A lone phenylalanine supplies the only aromatic ring in the mostly helical site considered here, on a tail assembly chaperone. The binder is a nanobody. All structures are modeled, so read every effect on binding as a prediction, not a measurement.

Target sequence: MSFKVTLSERLPDFQLPVKFVLPNGVEATFAFTVKALTSSELNATLKNAEKQTGAQFVKSLASGWELEDEFNDENINKLVDSYPAVVGGLISTYTQALAGYRVKN

Starting nanobody: EVQLVESGGGLVQPGGSLRLSCAASGYTFSIFLTGWYRQAPGKGREFVAAITRGGGTIYADSVKGRFTISRDNSKNTVYLQMNSLRAEDTAVYYCAALRFGRRFKFYWGQGTQVTVSS

Backbone model:
């Protein structure tokens, strides 16, 4: 019989400001509330990404945002359709933030 | 449309190294994440590594410290440097690119075989 020991608890969700450029050239920032995924959880998300909608993929990383609009599939899809750079920025900023928090395994 | 062409696969002994390349062409401006997946015979496809447009990198736990993903923007090419190869790294390696925009879509290459055997 073997035992597995979990060496760390999952970190709480955190605020992640994401920068992007509006169509009028102005830089804007949206904050997402993102999940502190473990390496295993992020890998599983990326393994399954081909099977997900854009809203499902965003919800795999994030649990909310600072917008007045409700965080739901309809509004996420509107964001993706109108500002695809925000979703790309989310992925880029998220991976940098996790690398900074997870200096070593 | 986006086309991805892998190269650099082959036979190598355990502990050896290989460098895979993925050249992207076509309509690439919406690609925000490019990476590598692999599939061993009889197994499902698994994530290996990815690099974002902003340069952030993601690695599967099984390859951290041994594999390095990088990009040459002037050539629209993503590389996977694979060091300290093990028998369990044997698989077909696929380049994949994720497009965001009006459609969430993955583009896949044809794959390149990596075999680690003594």
């Amino acid at each position: 019989m073997s035992f597995k020991v979990t060496l760390s608890e999952r970190l709480p969700d955190f605020q992640l400001p994401v920068k992007f450029v509006l169509p009028n050239g102005v830089e804007a920032t949206f904050a997402f509330t993102v999940k502190a995924l473990t390496s295993s959880e992020l890998n599983a998300t990326l393994k399954n990404a081909e099977k997900q909608t854009g809203a499902q993929f965003v919800k795999s990383l994030a649990s909310g945002w600072e917008l007045e609009d409700e965080f739901n599939d309809e509004n996420i899809n509107k964001l993706v359709d109108s500002y695809p750079a925000v979703v790309g920025g989310l992925i880029s900023t998220y991976t940098q933030a996790l690398a900074g928090y997870r200096v070593k395994n | 449309e986006v086309q991805l062409v892998e190269s650099g696969g082959g036979l190598v002994q355990p502990g050896g190294s290989l460098r895979l390349s993925c050249a992207a062409s076509g309509y690439t401006f919406s690609i925000f994440l490019t990476g590598w997946y692999r599939q061993a015979p009889g197994k499902g496809r698994e994530f290996v590594a990815a690099i974002t447009r902003g340069g952030g990198t993601i690695y599967a736990d099984s390859v951290k410290g041994r594999f390095t993903i990088s990009r040459d923007n002037s050539k629209n090419t993503v590389y996977l440097q694979m060091n300290s190869l093990r028998a369990e790294d044997t698989a077909v390696y696929y380049c994949a690119a994720l497009r965001f925009g009006r459609r969430f879509k993955f583009y896949w290459g044809q794959g390149t075989q990596v075999t680690v055997s003594s």

Numbering runs sequentially along each chain, without an antibody scheme. Replacements are always in the nanobody, and target residues are marked as such.

The first mutant is F104I in CDR3. The starting design has no reliable pose, so the phenylalanine's contacts are unknown. If tested, F104I should come out ahead of the start. The isoleucine sits against target A49, G54 and F57, with a backbone-to-backbone hydrogen bond to target Q52. A compact branched group may fit here more easily than a ring. F104I is kept.

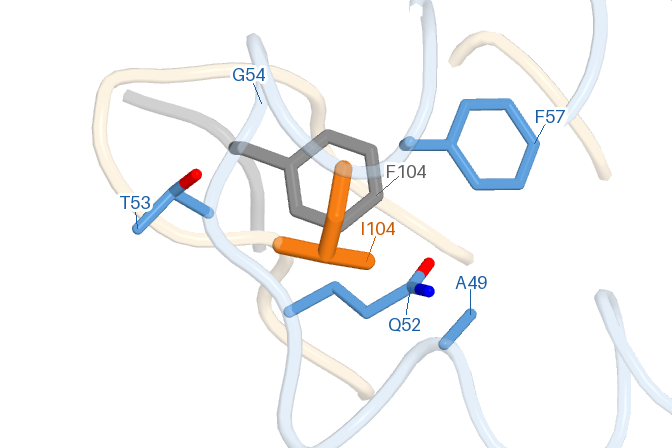
F104I near target A49, Q52, G54 and F57, with the old side chain gray, the new one orange and target residues blue. Throughout, dashed lines are the polar contacts of just the one model drawn; a bond that most other predictions lack is treated as absent in the text.

G55R replaces a CDR2 glycine that has no steady contact. The way I see it, this is a non-event for predicted binding. The arginine only grazes target Q96, and binder G54 loses its backbone hydrogen bond to target S92. The long side chain apparently finds little to do, and glycine stays.

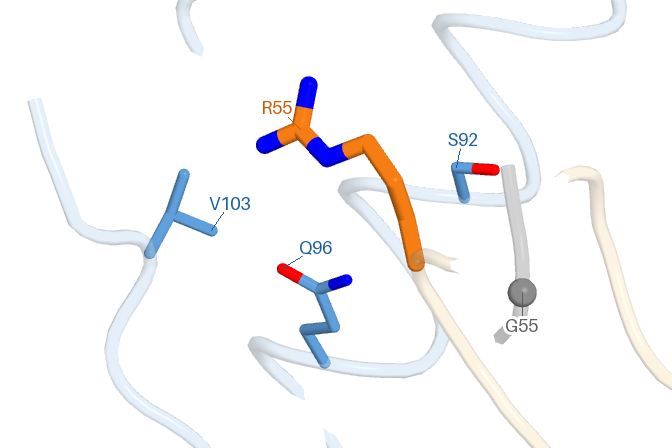
G55R with target S92, Q96 and V103.

F32V shrinks a CDR1 ring that rests on target F57, G88 and I91. In this variant, predicted recognition is poorer. No dependable pose emerges, perhaps because valine is too short to reach that surface.

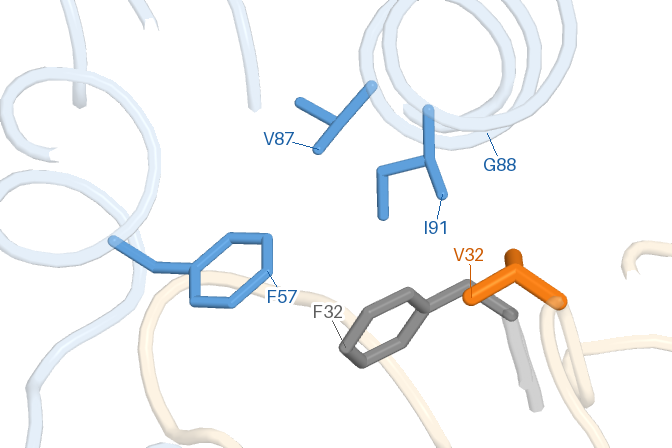
F32V with target F57, V87, G88 and I91.

G54K replaces the CDR2 glycine whose backbone bonds to target S92. This mutant is predicted to match the best design so far. The lysine leans on target S92 in place of that bond, and binder F32 picks up target V87. The trade looks even, and is not kept.

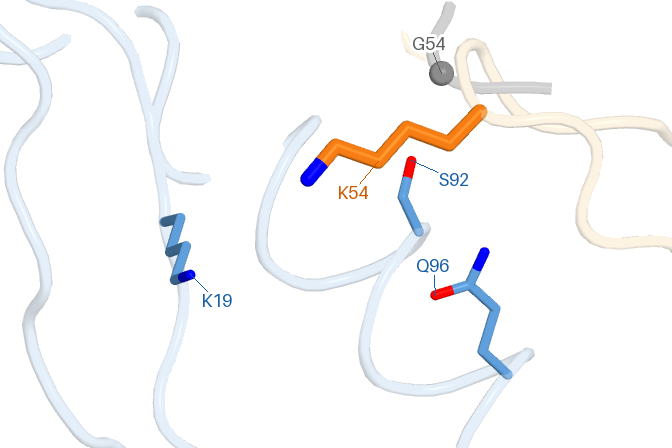
G54K with target K19, S92 and Q96.

F32E+I58M+R102Q alters all three CDRs. Besides the F32 ring, it removes I58, which touches target L42, L46 and T95, and R102, which contacts target N77, pairs backbones with target G54 and forms a salt bridge with target D81. Binding probably deteriorates sharply. The pose becomes uncertain. Putting a charge on a nonpolar patch and losing the salt bridge are both plausible causes.

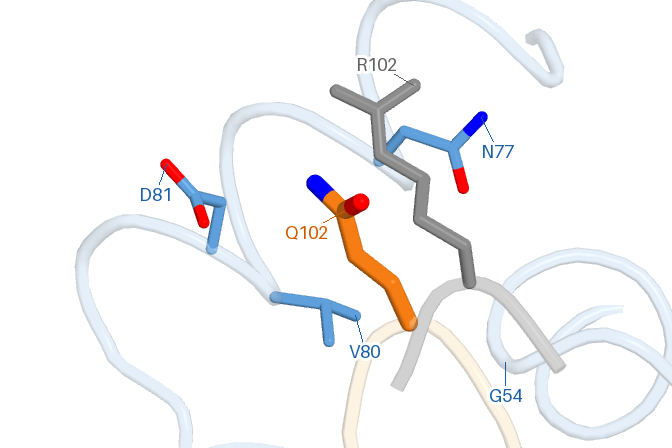
R102Q with target G54, N77, V80 and D81.

G101Y replaces a CDR3 glycine whose backbone bonds to that of target G54. If tested, it should fall behind the best design so far. There is no trustworthy pose to inspect, but the loop may need glycine's conformational freedom.

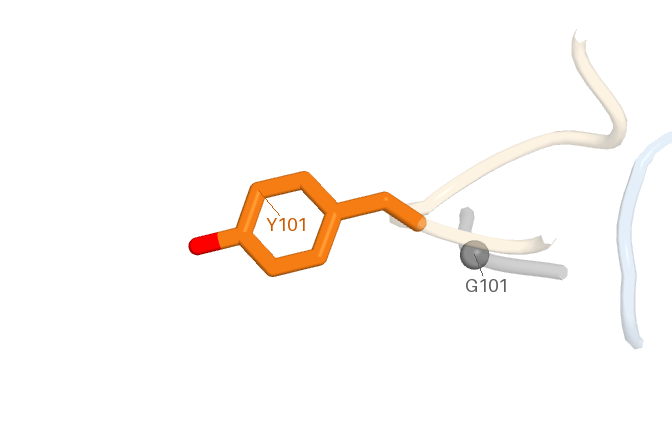
G101Y laid onto the earlier design's pose, with no target residue near enough to draw.

L98Y enlarges a CDR3 residue that just brushes target A49. I read it as a loss for predicted binding. The tyrosine makes only glancing contact with target L46 and A49, which does not explain the drop.

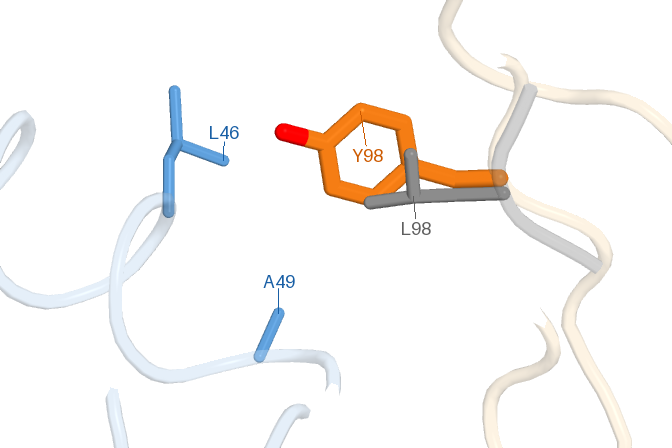
L98Y with target L46 and A49.

F106Y adds a hydroxyl to a CDR3 ring lying against target A49 and E50. Predicted recognition is poorer in this variant, and its placement is unresolved. The extra length or polarity may be hard to accommodate.

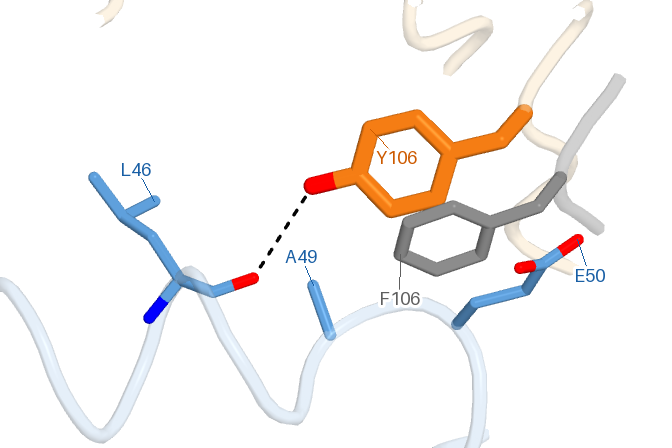
F106Y with target L46, A49 and E50.

F100V+R102K+F106Y repeats that replacement, swaps the arginine paired with target D81, and trims a CDR3 ring touching target G54, V80 and V87. This mutant is expected to underperform the best design so far by a wide margin. It has no settled pose. Since F106Y alone costs less, the other replacements probably add damage, though their shares cannot be separated.

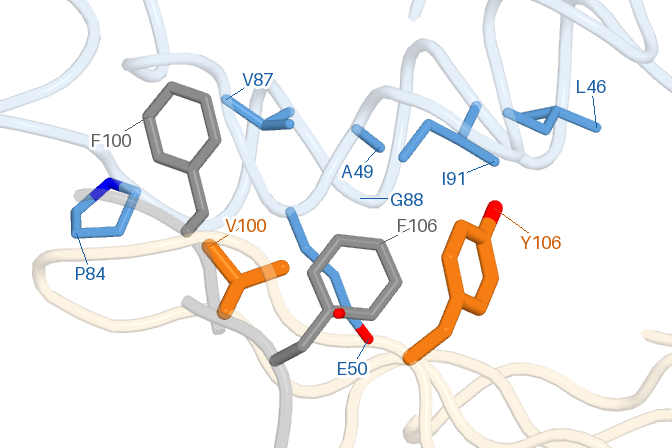
F100V and F106Y with target L46, A49, E50, V87, G88 and I91.

I58T+L98H+F106I changes the CDR2 isoleucine on target L42, L46 and T95, the leucine near target A49, and the ring on target A49 and E50. Binding probably improves greatly. T58 retains target L42 and hydrogen bonds to target N43, H98 skims target L46, and I106 both touches target E50 and bonds to it through its own backbone.

Elsewhere, binder L33 meets target L46, and framework residues Y37 and R45 engage target K47, while binder T52 gives up target I91 and its bond to target S92. The nanobody seems to settle more fully against the helix carrying target N43 and K47, but no single replacement can take the credit. All three join F104I.

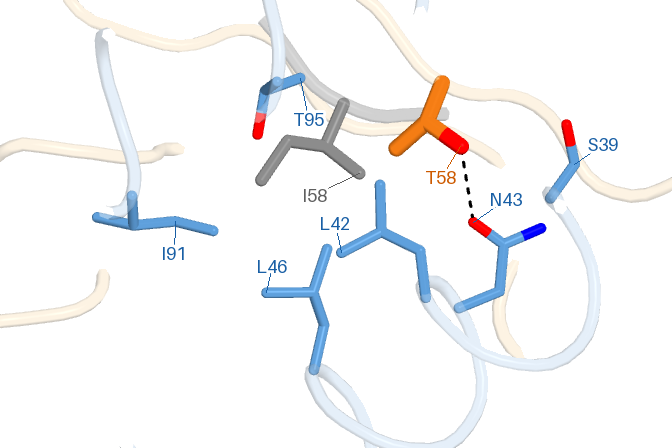
I58T with target L42, N43, L46 and T95.

F100W enlarges a ring that now nestles among target F57, V87, G88 and I91. If tested, it should finish far behind the best design so far. No convincing pose remains. Glycine in a helix leaves a shallow hollow, and the one at target G88 may be too small for an indole.

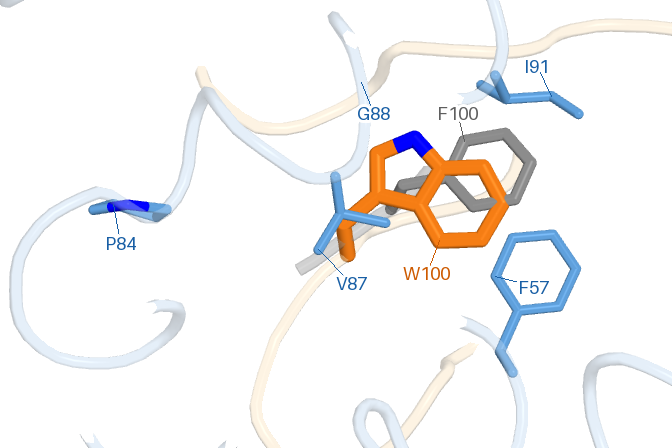
F100W with target F57, P84, V87, G88 and I91.

I106H replaces the isoleucine that holds target E50 by packing and a backbone bond. As I see it, this is a large loss for predicted binding. The binder cannot be placed reliably. As with tyrosine earlier, a polar ring seems a poor fit.

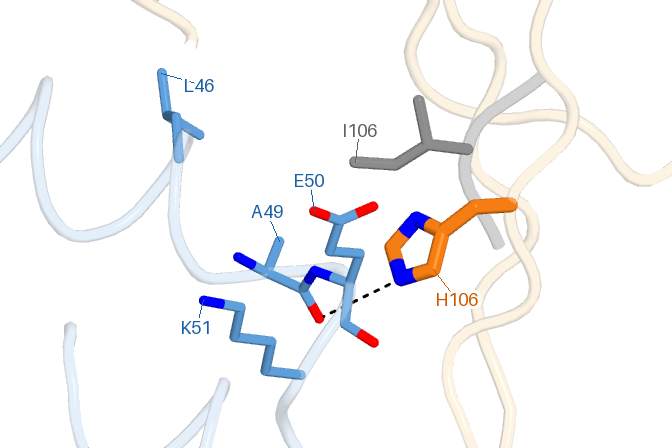
I106H with target L46, A49, E50 and K51.

I106T puts a smaller, polar, branched residue at the same contact with target E50. Predicted recognition is poorer. Threonine still touches the glutamate but loses the backbone bond, suggesting that isoleucine's nonpolar bulk helps position the main chain.

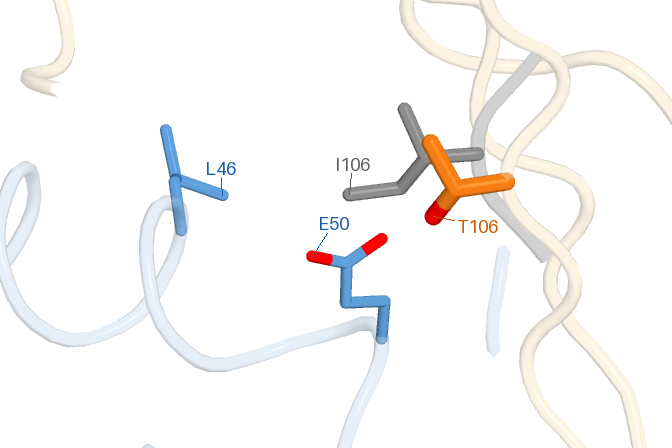
I106T with target L46 and E50.

L33Y+F100Q+K105R changes the CDR1 leucine on target L46, the ring beside target F57, and the CDR3 lysine salt-bridged to target E50. The mutant is predicted to underperform the best design so far badly, with no clear pose. I suspect the polar glutamine in a hydrophobic spot, but it is not tested alone.

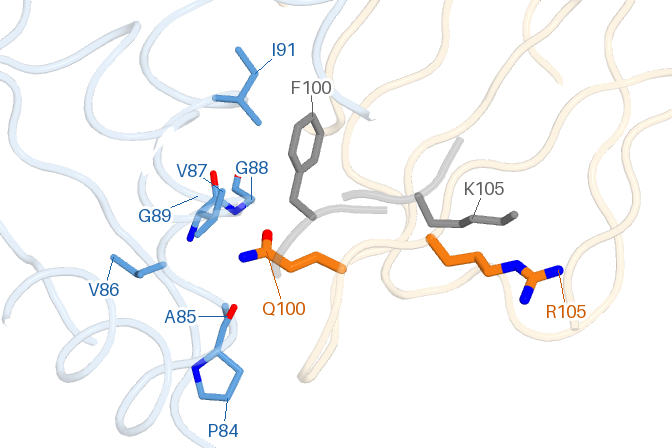
F100Q and K105R laid onto the earlier design's pose, with target P84, V87, G88 and I91.

F100Y adds just a hydroxyl to the ring among target F57, V87, G88 and I91. Binding probably deteriorates severely. The tyrosine lies on target V80 and V87, while binder F32 takes up target F57, V87 and I91. CDR2 loses its hydrogen bonds to target N43 and S92 and a contact with target T95. The cost of burying a hydroxyl may displace the ring and disturb the wider interface.

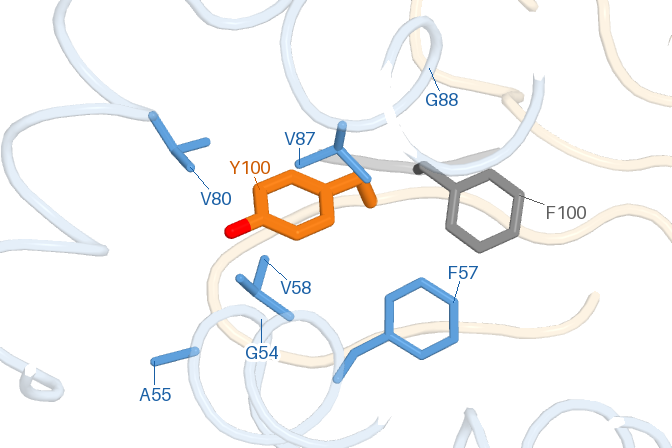
F100Y with target F57, V80, V87 and G88.

R102I removes the arginine that lies along target V80 and D81, salt-bridges the latter and pairs backbones with target G54. In a test, it should trail the best design so far by a long way. Its pose is undetermined. Isoleucine cannot pair with a carboxylate, and its branching may also strain the loop.

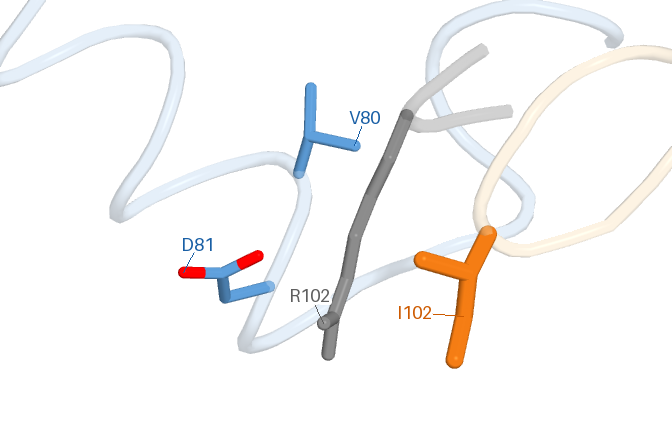
R102I laid onto the earlier design's pose, with target V80 and D81.

I104P replaces the isoleucine covering target A49, E50, G54 and F57. I take this as a heavy loss for predicted binding. No credible pose is found. Proline restricts the backbone and removes its amide hydrogen, which probably distorts this stretch of CDR3.

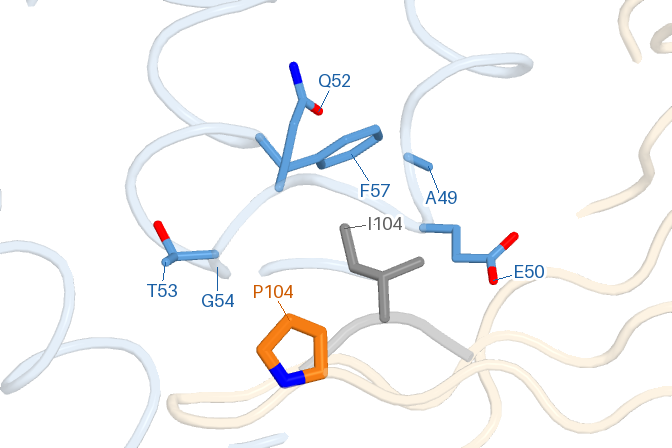
I104P with target A49, E50, G54 and F57.

F32L revisits the CDR1 ring, which at this point rests only on target G88. In this variant, predicted recognition is better. Leucine keeps that contact, and R102 gains target P84 and a hydrogen bond to the backbone of target D81, although binder G54 loses its bond to target S92. Leucine may preserve reach that valine lacks while leaving CDR3 more room, though the valine mutant has a different background. F32L is kept.

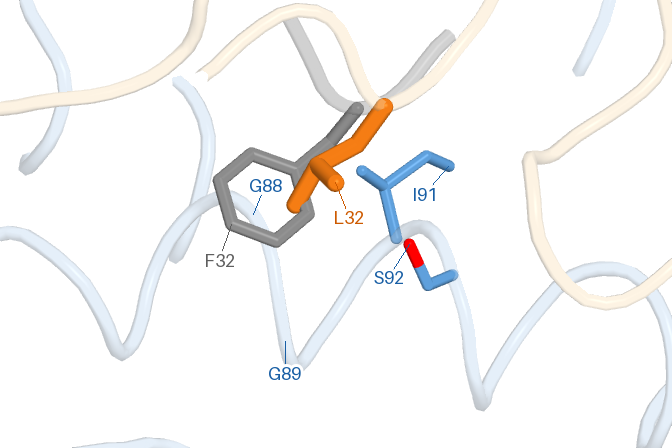
F32L with target G88, G89, I91 and S92.

G54N+G56A+R103I changes residues with only faint contacts: binder G54 with target Q96, G56 with target T95 and Q96, and R103 with target G54. This mutant is expected to underperform the best design so far. N54 hydrogen bonds to target Q96, A56 presses on target T95 and Q96, and I104 adds target T53, while I103 stays marginal. However, R102 loses its newly gained contacts with target D81 and P84, which may outweigh those additions.

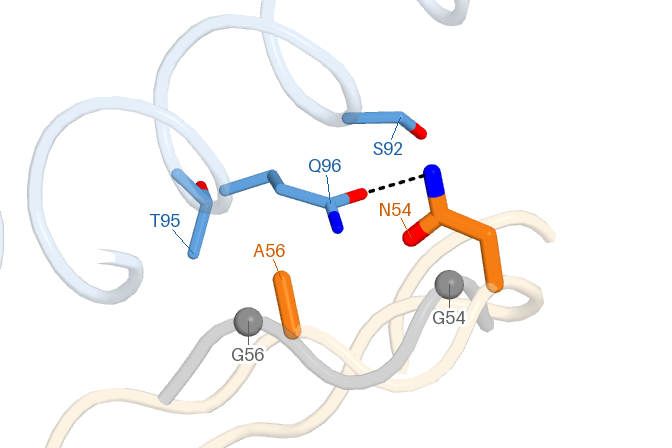
G56A and G54N with target S92, T95 and Q96.

The best design overall is F32L+I58T+L98H+F104I+F106I, predicted to bind far better than the start and modeled in a confident pose.

Final sequence: EVQLVESGGGLVQPGGSLRLSCAASGYTFSILLTGWYRQAPGKGREFVAAITRGGGTTYADSVKGRFTISRDNSKNTVYLQMNSLRAEDTAVYYCAAHRFGRRIKIYWGQGTQVTVSS

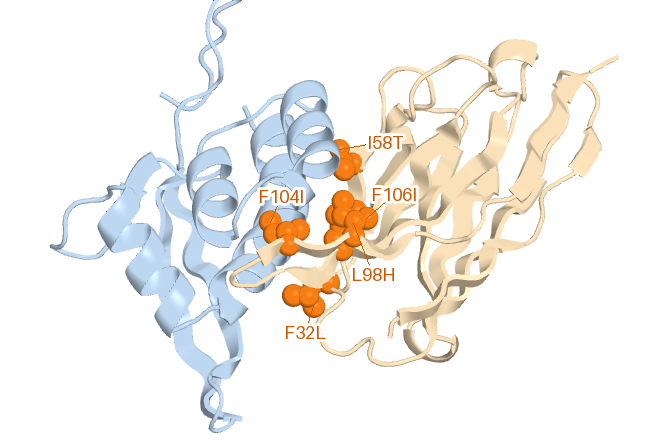
The whole final complex, with the target pale blue, the binder pale orange and side chains that differ from the start as orange spheres.

For this target, the predictions favor an interface led by CDR3. Position 100 is best served by phenylalanine against target F57, V87, G88 and I91, and positions 104 and 106 by isoleucines around target E50. Positive side chains accompany this packing, with R102 paired to target D81 and K105 to target E50, though K105 is never varied alone.

Around that core, the favored design has leucine at 32 over target G88, leucine at 33 on target L46, and threonine at 58 bonding to target N43. The support for the latter two comes only from contacts and combined mutants. The framework contributes as well, with Y37 and R45 on target K47, and F47 on target N43 and L46.

The predictions argue against a larger or more polar ring at 100, polar side chains at 106, valine at 32, tyrosine at 98 or 101, proline at 104, and giving up the arginine at 102. Adding side chains to the CDR2 glycines at 54 to 56 brings no predicted benefit in the mutants tried, even where it creates new contacts.